# Antibody mutations against the YdhG-like domain-containing protein, trial by trial

The target is the YdhG-like domain-containing protein, and the binder is an antibody Fv with a heavy and a light chain, each numbered sequentially from its first residue. Every structure and outcome here is computed: a structure prediction model's interface score, not an assay, decides whether a mutation counts as better or worse.

Target sequence: MKNYAAKTIDEYIAHASKGAQPKLKELRKLIQLTIPEAEESIKWGIPFYMYHGMLGGFSVFKSHISFGLGGPRLSAKLRADLLKKGYETGAKIIQIKFNQKIPTAVIKGILKNQARINKAQKGINK

Starting design: VH: EVKLVESGGGLVAPGGSLKLSCAASGFTFSWYDMSWVRQTPEKRLEWVAYIISSGSYTYYPDTVKGRFTISRDNAKNTLYLQMSSLKSEDTAIYYCIRYFMPLDYWGQGTTLTVSS VL: DVLMTQTPLSLPVSLGDQASISCRSSQTVQEVDGTNYLEWYLQKPGQSPKLLIYRASNRASGVPDRFSGSGSGTDFTLKISRVEAEDLGVYYCFQSLEEPYTFGGGTKLEIK

Computed backbone of the complex, before any changes:
């Protein structure tokens, strides 16, 4: 029924449509390879990743998956670049259709930048 | 269990300064973003400061920007709010809150009164 | 800033009644993928606020199923199917799509 009923990411993917499952597995593998020390869990009914703070997550919909940022909003420039490549975005999400390639370089960059920000030891003190 | 305990509230004259503290326990503090929310005497809630888990990013609404500074000491599991140029409108109960999309655990609050 | 308007400001009820609280935002709090960044909090007398509903319609852990949230975009509703004494207090809606994140003005649920 609702995705928050899944207790594990394996279960979440298994309950998704057959058309979505390959893309979900591909995105999960990308996140795991990019930040191997990230902790996987289900939060708010979706696969979610922590690495010294919020890293990001993903969710499945009828005709696409969404990669969600754990940190700052997508810049206007990055959203424009993604649109030119055919990806719909929101403030903190990138939509990936089931027949669309994952924008691997962009997602790796987002994950690595968020991991770096999360590990920074000292905040901005004014 | 998640526990957040604010301290440092009190009575301050207009234009004065005060620093609030929040002691955190029951979770890995350095892995969570934090916020301060205040509640006015009229029971209105206002989000006033945000800091990410590492402390490298902060955000403030215009009502307090330039006067309030959120900071954290992850080695001491402590969140801070430095307030300066205080106004009567800053009189409120200040809550220390863990942010994990959404604001999921609230402290019990500490009271600031700004009065001449 | 996103203005969050709650109605009514005060809602007197008898125990066992259904209660309904409205929250309207001045602009959408719905992300392009359909997710509504709207929460409900309950502040019981003498306590700090506690999370009740997240993402418009999902009950937080330990929240009884007599609480339900609904709506999308700019219009949201919290319903309590059978009010109990422990439900009394002030209810706040909250949006976390657009910074600064903002609260509604509150709705006091109280006994007639």
């Amino acid at each position: 029924m609702k995705n928050y009923a899944a207790k594990t990411i394996d279960e979440y993917i298994a309950h998704a449509s057959k058309g979505a499952q390959p893309k979900l597995k591909e995105l999960r593998k990308l996140i795991q390879l990019t930040i191997p020390e990230a902790e996987e869990s289900i939060k708010w009914g979706i696969p979610f990743y922590m690495y010294h703070g919020m890293l990001g997550g993903f969710s499945v919909f009828k005709s696409h998956i969404s990669f969600g940022l754990g940190g700052p909003r997508l810049s206007a420039k990055l959203r424009a670049d993604l649109l030119k490549k055919g990806y719909e975005t929101g403030a903190k999400i990138i939509q990936i259709k089931f027949n669309q390639k994952i924008p691997t370089a962009v997602i790796k960059g987002i994950l690595k930048n968020q991991a770096r920000i999360n590990k920074a030891q000292k905040g901005i003190n004014k | 269990e998640v526990k957040l305990v604010e301290s440092g509230g009190g009575l301050v004259a207009p234009g004065g300064s005060l620093k609030l503290s929040c002691a955190a326990s029951g979770f890995t503090f350095s892995w969570y973003d934090m916020s301060w929310v205040r509640q006015t005497p009229e029971k209105r809630l206002e989000w006033v400061a945000y800091i990410i888990s590492s402390g490298s990013y902060t955000y403030y609404p215009d009502t307090v920007k330039g006067r309030f500074t959120i900071s954290r000491d992850n080695a001491k599991n402590t969140l801070y709010l430095q307030m300066s140029s205080l106004k009567s409108e800053d009189t409120a109960i200040y809550y220390c809150i863990r942010y994990f999309m959404p604001l999921d655990y609230w402290g019990q609050g500490t009271t600031l009164t700004v009065s001449s | 800033d996103v203005l969050m308007t709650q109605t009514p400001l005060s809602l007197p009820v008898s125990l066992g009644d259904q209660a309904s609280i409205s929250c309207r935002s001045s602009q959408t709090v719905q992300e392009v993928d359909g997710t509504n960044y709207l929460e409900w909090y309950l502040q019981k007398p003498g306590q700090s606020p506690k999370l009740l509903i997240y993402r418009a319609s999902n009950r937080a852990s330990g929240v009884p199923d007599r609480f339900s949230g609904s709506g999308s975009g700019t219009d949201f509703t919290l319903k309590i199917s059978r009010v109990e004494a422990e439900d009394l207090g002030v209810y706040y809606c909250f949006q976390s799509l657009e910074e600064p994140y903002t609260f509604g003005g509150g709705t006091k649920l109280e006994i007639k």

## Trial 1: heavy M to W at position 101, light Y to F at position 54

These two mutations were made together on the starting design, and the pair was far inferior by the score. The starting design stayed the best design so far.

Heavy M101 sits in CDR-H3. Its side chain lay against W44, F48 and M54 of the target, and its backbone hydrogen-bonded to W44. Light Y54, a framework residue, also rested on target W44. With both changed, the model gave no reliable placement of the antibody, so there are no new contacts to read. One plausible reason is size: tryptophan is much bulkier than methionine and may not fit the same space. Phenylalanine is the milder change, losing only a hydroxyl, but the trial cannot say which mutation did the damage.

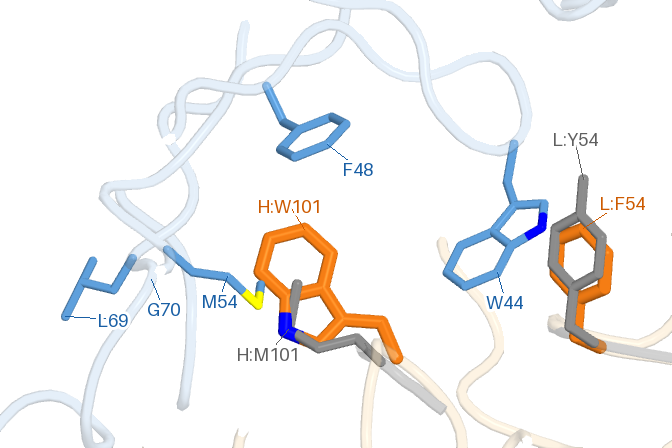
Heavy M to W at position 101 and light Y to F at position 54, with the old side chains in gray, the new ones in orange and target residues W44, F48, M54, L69 and G70 in blue. Only one of the repeated predictions is pictured each time, with dashes for its possible hydrogen bonds; some don't hold up in repeat predictions, and the text doesn't count them.

## Trial 2: light Y to K at position 54, light L to E at position 97

This pair also started from the starting design, and the modelled interface deteriorated badly. Neither mutation was kept.

Light Y54 had been packing against target W44. Light L97, in CDR-L3, reached target R73 through a backbone hydrogen bond. A glutamate near an arginine looks attractive on charge alone, yet the variant had no dependable predicted pose. The lysine may be the weaker idea, since it swaps an aromatic ring beside a tryptophan for a flexible charged chain. That is only an inference, because the two mutations were never separated.

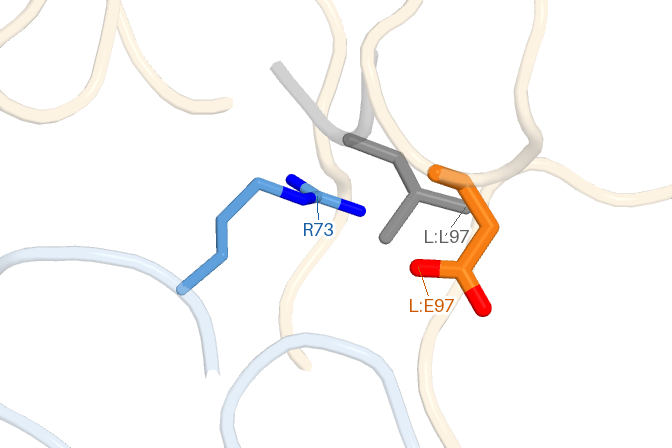
Light L to E at position 97, shown with target residue R73.

## Trial 3: heavy W to Y at position 31, heavy D to H at position 33

Computed binding went up by a large margin with these two CDR-H1 mutations, and the double mutant became the best design so far.

Heavy W31 had covered E39, M50, Y51 and H52 of the target and hydrogen-bonded to H52. Its replacement, Y31, made a smaller set of contacts, with M50, H52 and G53. Heavy D33 had hardly met the target, grazing only M54. The new H33 packed on M54 and hydrogen-bonded to the backbone of G70. Elsewhere, the backbone of light D33 gained a hydrogen bond to target H64, while light L97 lost its backbone bond to R73.

Histidine probably suits this spot better because its ring can lie against a methionine and still form a polar bond, whereas aspartate brings a charge to a greasy neighbor. The two mutations arrived together, however, so the gain belongs to the pair.

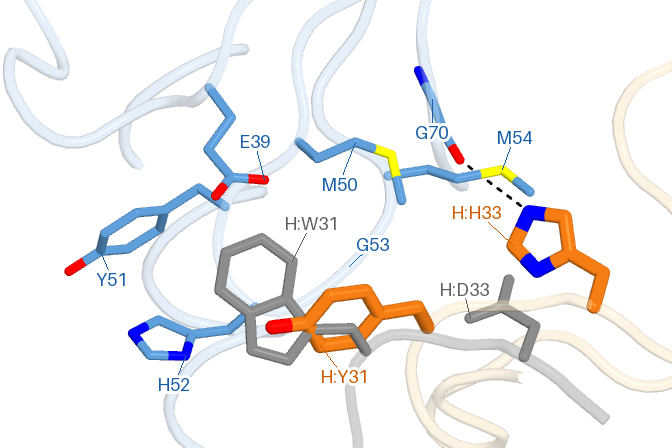
Heavy W to Y at position 31 and heavy D to H at position 33, with target residues E39, M50, Y51, H52, G53, M54 and G70.

## Trial 4: light V to K at position 32

On the improved design, this single mutation in CDR-L1 was far inferior by the score, and the valine stayed.

Light V32 packed on target T89. The lysine still touched T89 and even added a backbone hydrogen bond to Q95. Nearby, light E31 bonded to the backbone of K92, as did the backbone of light S96, and heavy S54 packed on I117. The one listed loss was the hydrogen bond from light R55 to the backbone of W44. On a simple count the variant looks no poorer, so the contacts do not explain the size of the drop. A possible reason is the cost of bringing a charged, water-loving chain to a place that had held a small hydrophobic one.

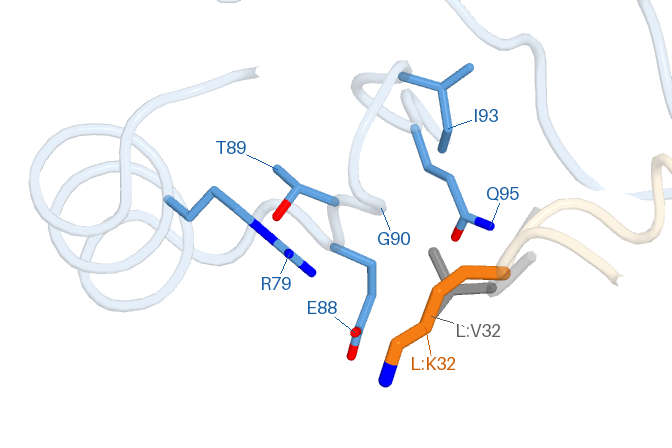
Light V to K at position 32, with target residues R79, E88, T89, G90, I93 and Q95.

## Trial 5: light E to I at position 31

Predicted binding was sharply reduced, and the best design so far kept its glutamate.

Light E31 is the CDR-L1 neighbor of the residue in the previous trial. Its side chain hydrogen-bonded to the backbone of target A91 and lay against I93. Isoleucine could in principle still cover I93, but its side chain cannot form a hydrogen bond, which may be why the glutamate is preferred. The model found no trustworthy pose for the variant, so what replaced the old contacts is unknown.

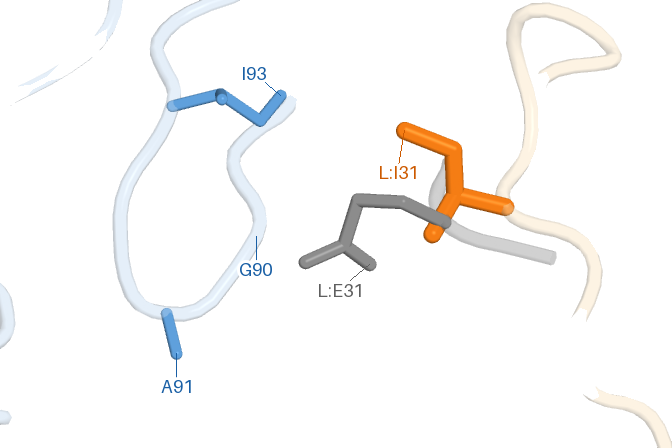
Light E to I at position 31, with the variant laid onto the earlier design's pose and target residues G90, A91 and I93 shown.

## Trial 6: heavy D to E at position 104

The modelled interface improved, and this mutation was carried forward into a new best design so far.

Heavy D104, in CDR-H3, packed on target W44. Glutamate has the same charge and one more carbon in its chain. It kept the packing and added a hydrogen bond to W44. In exchange, heavy F100 lost its backbone hydrogen bond to the same tryptophan. The extra reach probably helped the acid engage W44 more fully, though one bond gained for one lost makes this a modest explanation.

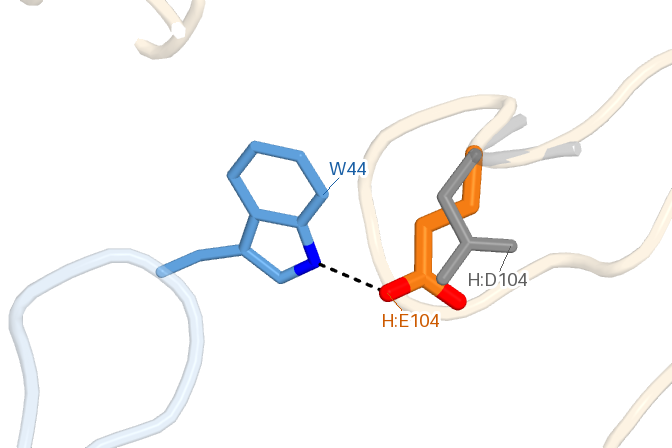
Heavy D to E at position 104, with target residue W44.

## Trial 7: heavy I to Y at position 52

Predicted binding was essentially unchanged, so the isoleucine stayed in the best design so far.

Heavy I52, in CDR-H2, packed on target P72. Tyrosine kept that contact, spread onto G71, and hydrogen-bonded to both the backbone of G71 and K92. That is a richer list of contacts with no reward in the score. The new polar bonds may only have repaid the cost of pulling those groups away from water.

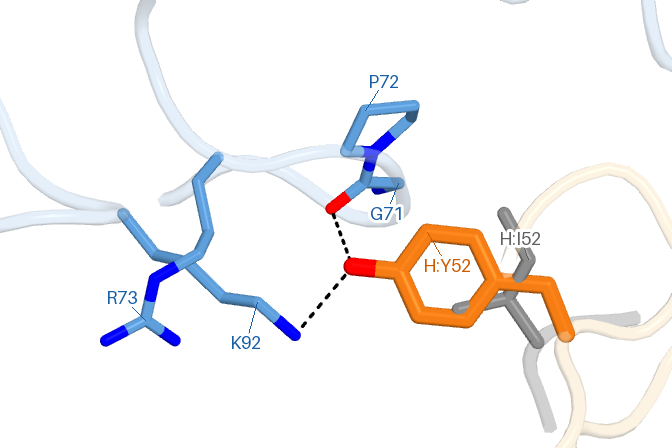
Heavy I to Y at position 52, with target residues G71, P72, R73 and K92.

## Trial 8: heavy S to D at position 54, light E to D at position 99

The double mutant was far inferior by the score, and both original residues were retained.

Heavy S54, in CDR-H2, packed on target Q121; the aspartate touched Q121 and I117. Light E99, in CDR-L3, both packed on R73 and formed a salt bridge with it. The shorter aspartate held the salt bridge but lost the packing. That loss is a reasonable suspect, since a shorter chain covers less of the arginine. Still, the contacts look too similar to account for so large a fall, and the pair was not split.

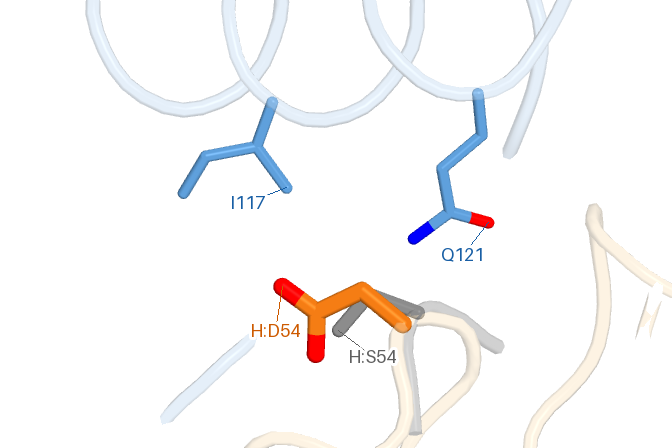
Heavy S to D at position 54, with target residues I117 and Q121.

## Trial 9: heavy S to H at position 54

Here the score barely moved, and the serine remained in the best design so far.

Heavy S54 touched target Q121. Histidine touched Q121 and also I117, while heavy Y32 picked up packing on M54. The larger side chain therefore found more to touch without a predicted benefit. This suggests that the position tolerates a bigger, polar ring, perhaps because it lies where contact counts for little. It does not show how aspartate alone would behave there.

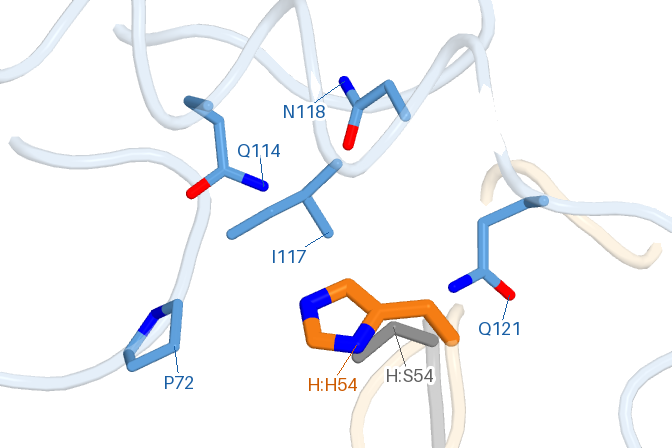
Heavy S to H at position 54, with target residues P72, Q114, I117, N118 and Q121.

## Trial 10: heavy S to A at position 53

Computed binding held level, and the best design so far was not replaced.

In the starting design, heavy S53 had hydrogen-bonded to the backbone of target H52. In the current one it only grazed Q121, and alanine did the same. Removing the hydroxyl took away no listed contact, which fits the flat result.

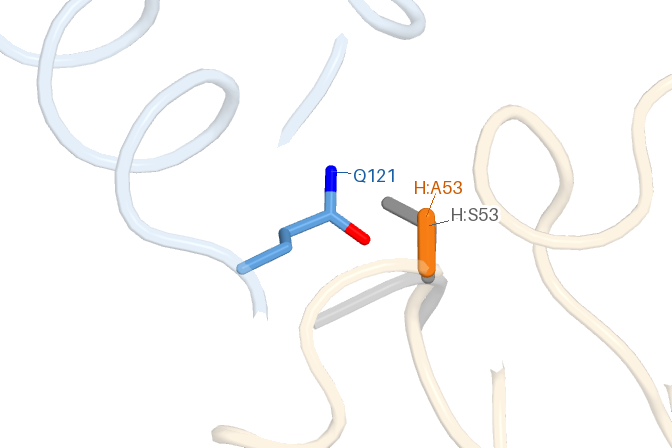
Heavy S to A at position 53, with target residue Q121.

## Trial 11: heavy P to V at position 102

This CDR-H3 mutation was superior by the score, and the valine joined the best design so far.

Heavy P102 packed on target W44, and V102 did too, so the direct contact hardly changed. The differences were around it. Heavy F100 regained a backbone hydrogen bond to W44 but no longer packed on it, heavy M101 now packed on W44, and heavy Y32 packed on M54. Heavy E104 gave up its hydrogen bond to W44. Valine keeps the surface hydrophobic while freeing the backbone from proline's ring, which may have let the loop settle better.

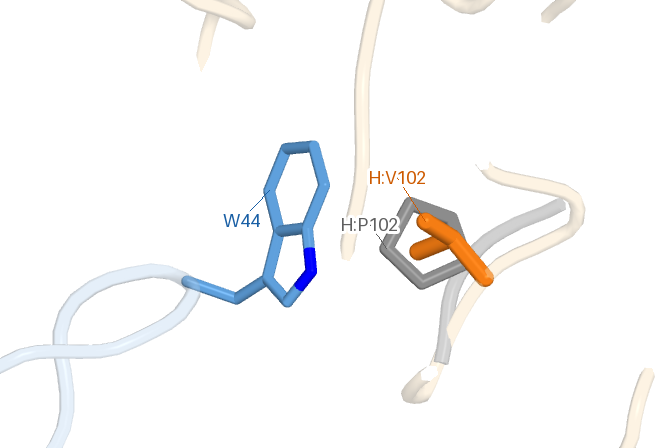
Heavy P to V at position 102, with target residue W44.

## Trial 12: light V to K at position 32

The mutation from trial 4 was repeated on the newer design. It was again expected to reduce affinity, this time by a plain rather than a large margin, and the valine stayed.

Light V32 now packed on E88 and T89 of the target. Lysine lost both contacts and formed a backbone hydrogen bond to Q95, while light D33 gained packing on H64. A lysine near E88 might have been expected to find a charge partner, but no salt bridge appeared. As before, a small hydrophobic residue seems to suit this spot better than a charged one.

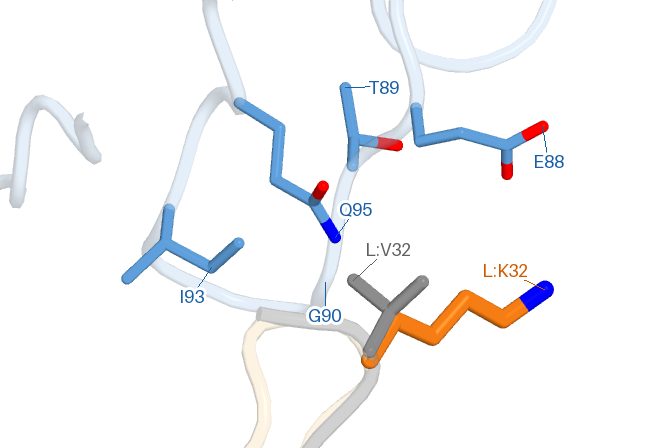
Light V to K at position 32, with target residues E88, T89, G90, I93 and Q95.

## Trial 13: light R to P at position 55

The modelled interface deteriorated severely, and the arginine was kept.

Light R55, in CDR-L2, packed on target M1, and its side chain hydrogen-bonded to the backbone of W44. Proline held no steady contact, and the whole predicted pose shifted. In the new arrangement heavy R98 came close to target K43, setting two positive charges near each other, although heavy E104 formed a salt bridge with K43 and the backbone of light L97 bonded to R73. Proline's short, nonpolar side chain cannot replace the arginine's hydrogen bond, which is the likeliest reason for the loss.

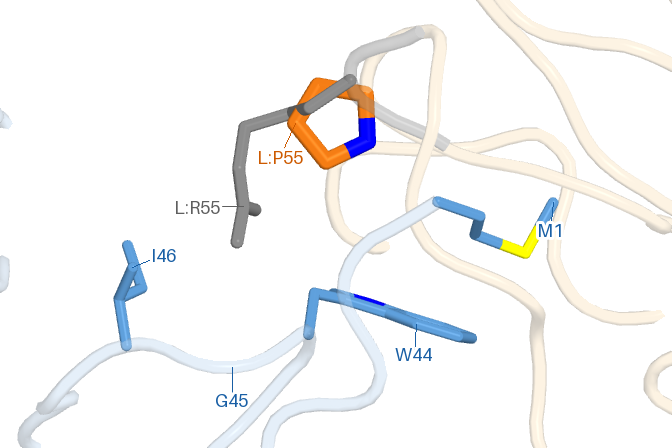
Light R to P at position 55, with target residues M1, W44, G45 and I46.

## Trial 14: heavy H to T at position 33

Predicted binding was greatly reduced, and the histidine stayed.

Heavy H33 had packed on target M54 and hydrogen-bonded to the backbone of G70. Threonine kept neither contact, and the pose shifted. Heavy Y32 left M54, heavy I52 left P72, and light D33 lost its backbone bond to H64. Heavy R98 again came near K43, partly offset by a salt bridge from heavy E104. Threonine is smaller and has no aromatic ring, so it probably cannot fill the histidine's place.

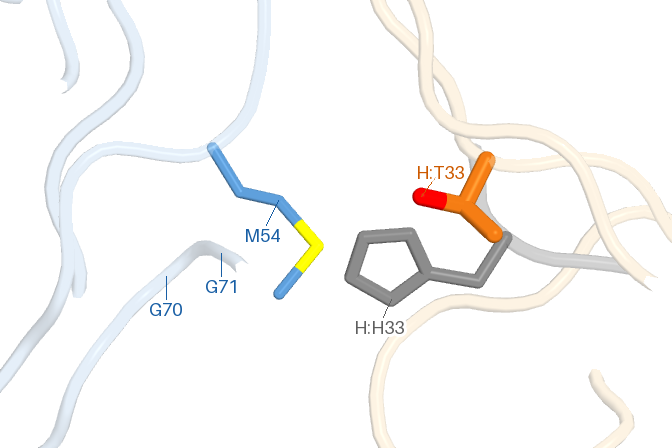
Heavy H to T at position 33, with target residues M54, G70 and G71.

## The best design overall

The best design overall is the one from trial 11. It carries heavy Y31, H33, V102 and E104, and its computed binding is far above that of the starting design.

Final design: VH: EVKLVESGGGLVAPGGSLKLSCAASGFTFSYYHMSWVRQTPEKRLEWVAYIISSGSYTYYPDTVKGRFTISRDNAKNTLYLQMSSLKSEDTAIYYCIRYFMVLEYWGQGTTLTVSS VL: DVLMTQTPLSLPVSLGDQASISCRSSQTVQEVDGTNYLEWYLQKPGQSPKLLIYRASNRASGVPDRFSGSGSGTDFTLKISRVEAEDLGVYYCFQSLEEPYTFGGGTKLEIK

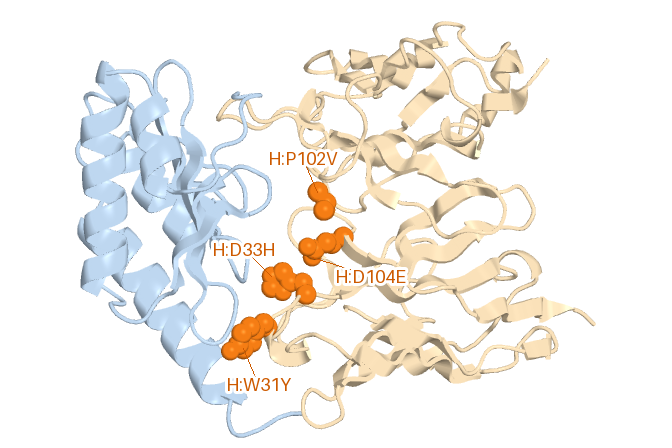
The whole final complex, with the target in pale blue, the binder in pale orange and the side chains that differ from the start as orange spheres.

## What this target wants from a binder

The predictions favor a heavy chain built around target W44 and M54. At heavy 33 they favor histidine, which can pack on M54 and bond to the backbone of G70; threonine did badly there, and aspartate was present only in the weaker start. Tyrosine at heavy 31 came in with that histidine, so its own share is unknown. Around W44, valine was preferred to proline at heavy 102, and glutamate to aspartate at heavy 104.

On the light chain, the predictions favor a small hydrophobic residue at 32, a hydrogen-bonding glutamate at 31 and an arginine at 55. Lysine at 32, isoleucine at 31 and proline at 55 are best avoided. Glutamate at 99, facing R73, looks worth keeping, though its shortening was tested only alongside another mutation. The same doubt covers heavy 101 and light 54 and 97, where every change came in a losing pair.

Heavy 52, 53 and 54 accepted tyrosine, alanine and histidine respectively with little effect, so they offer room to vary, with caution about aspartate at 54. Extra contacts there brought no predicted gain, a reminder that a longer contact list is not in itself a better interface.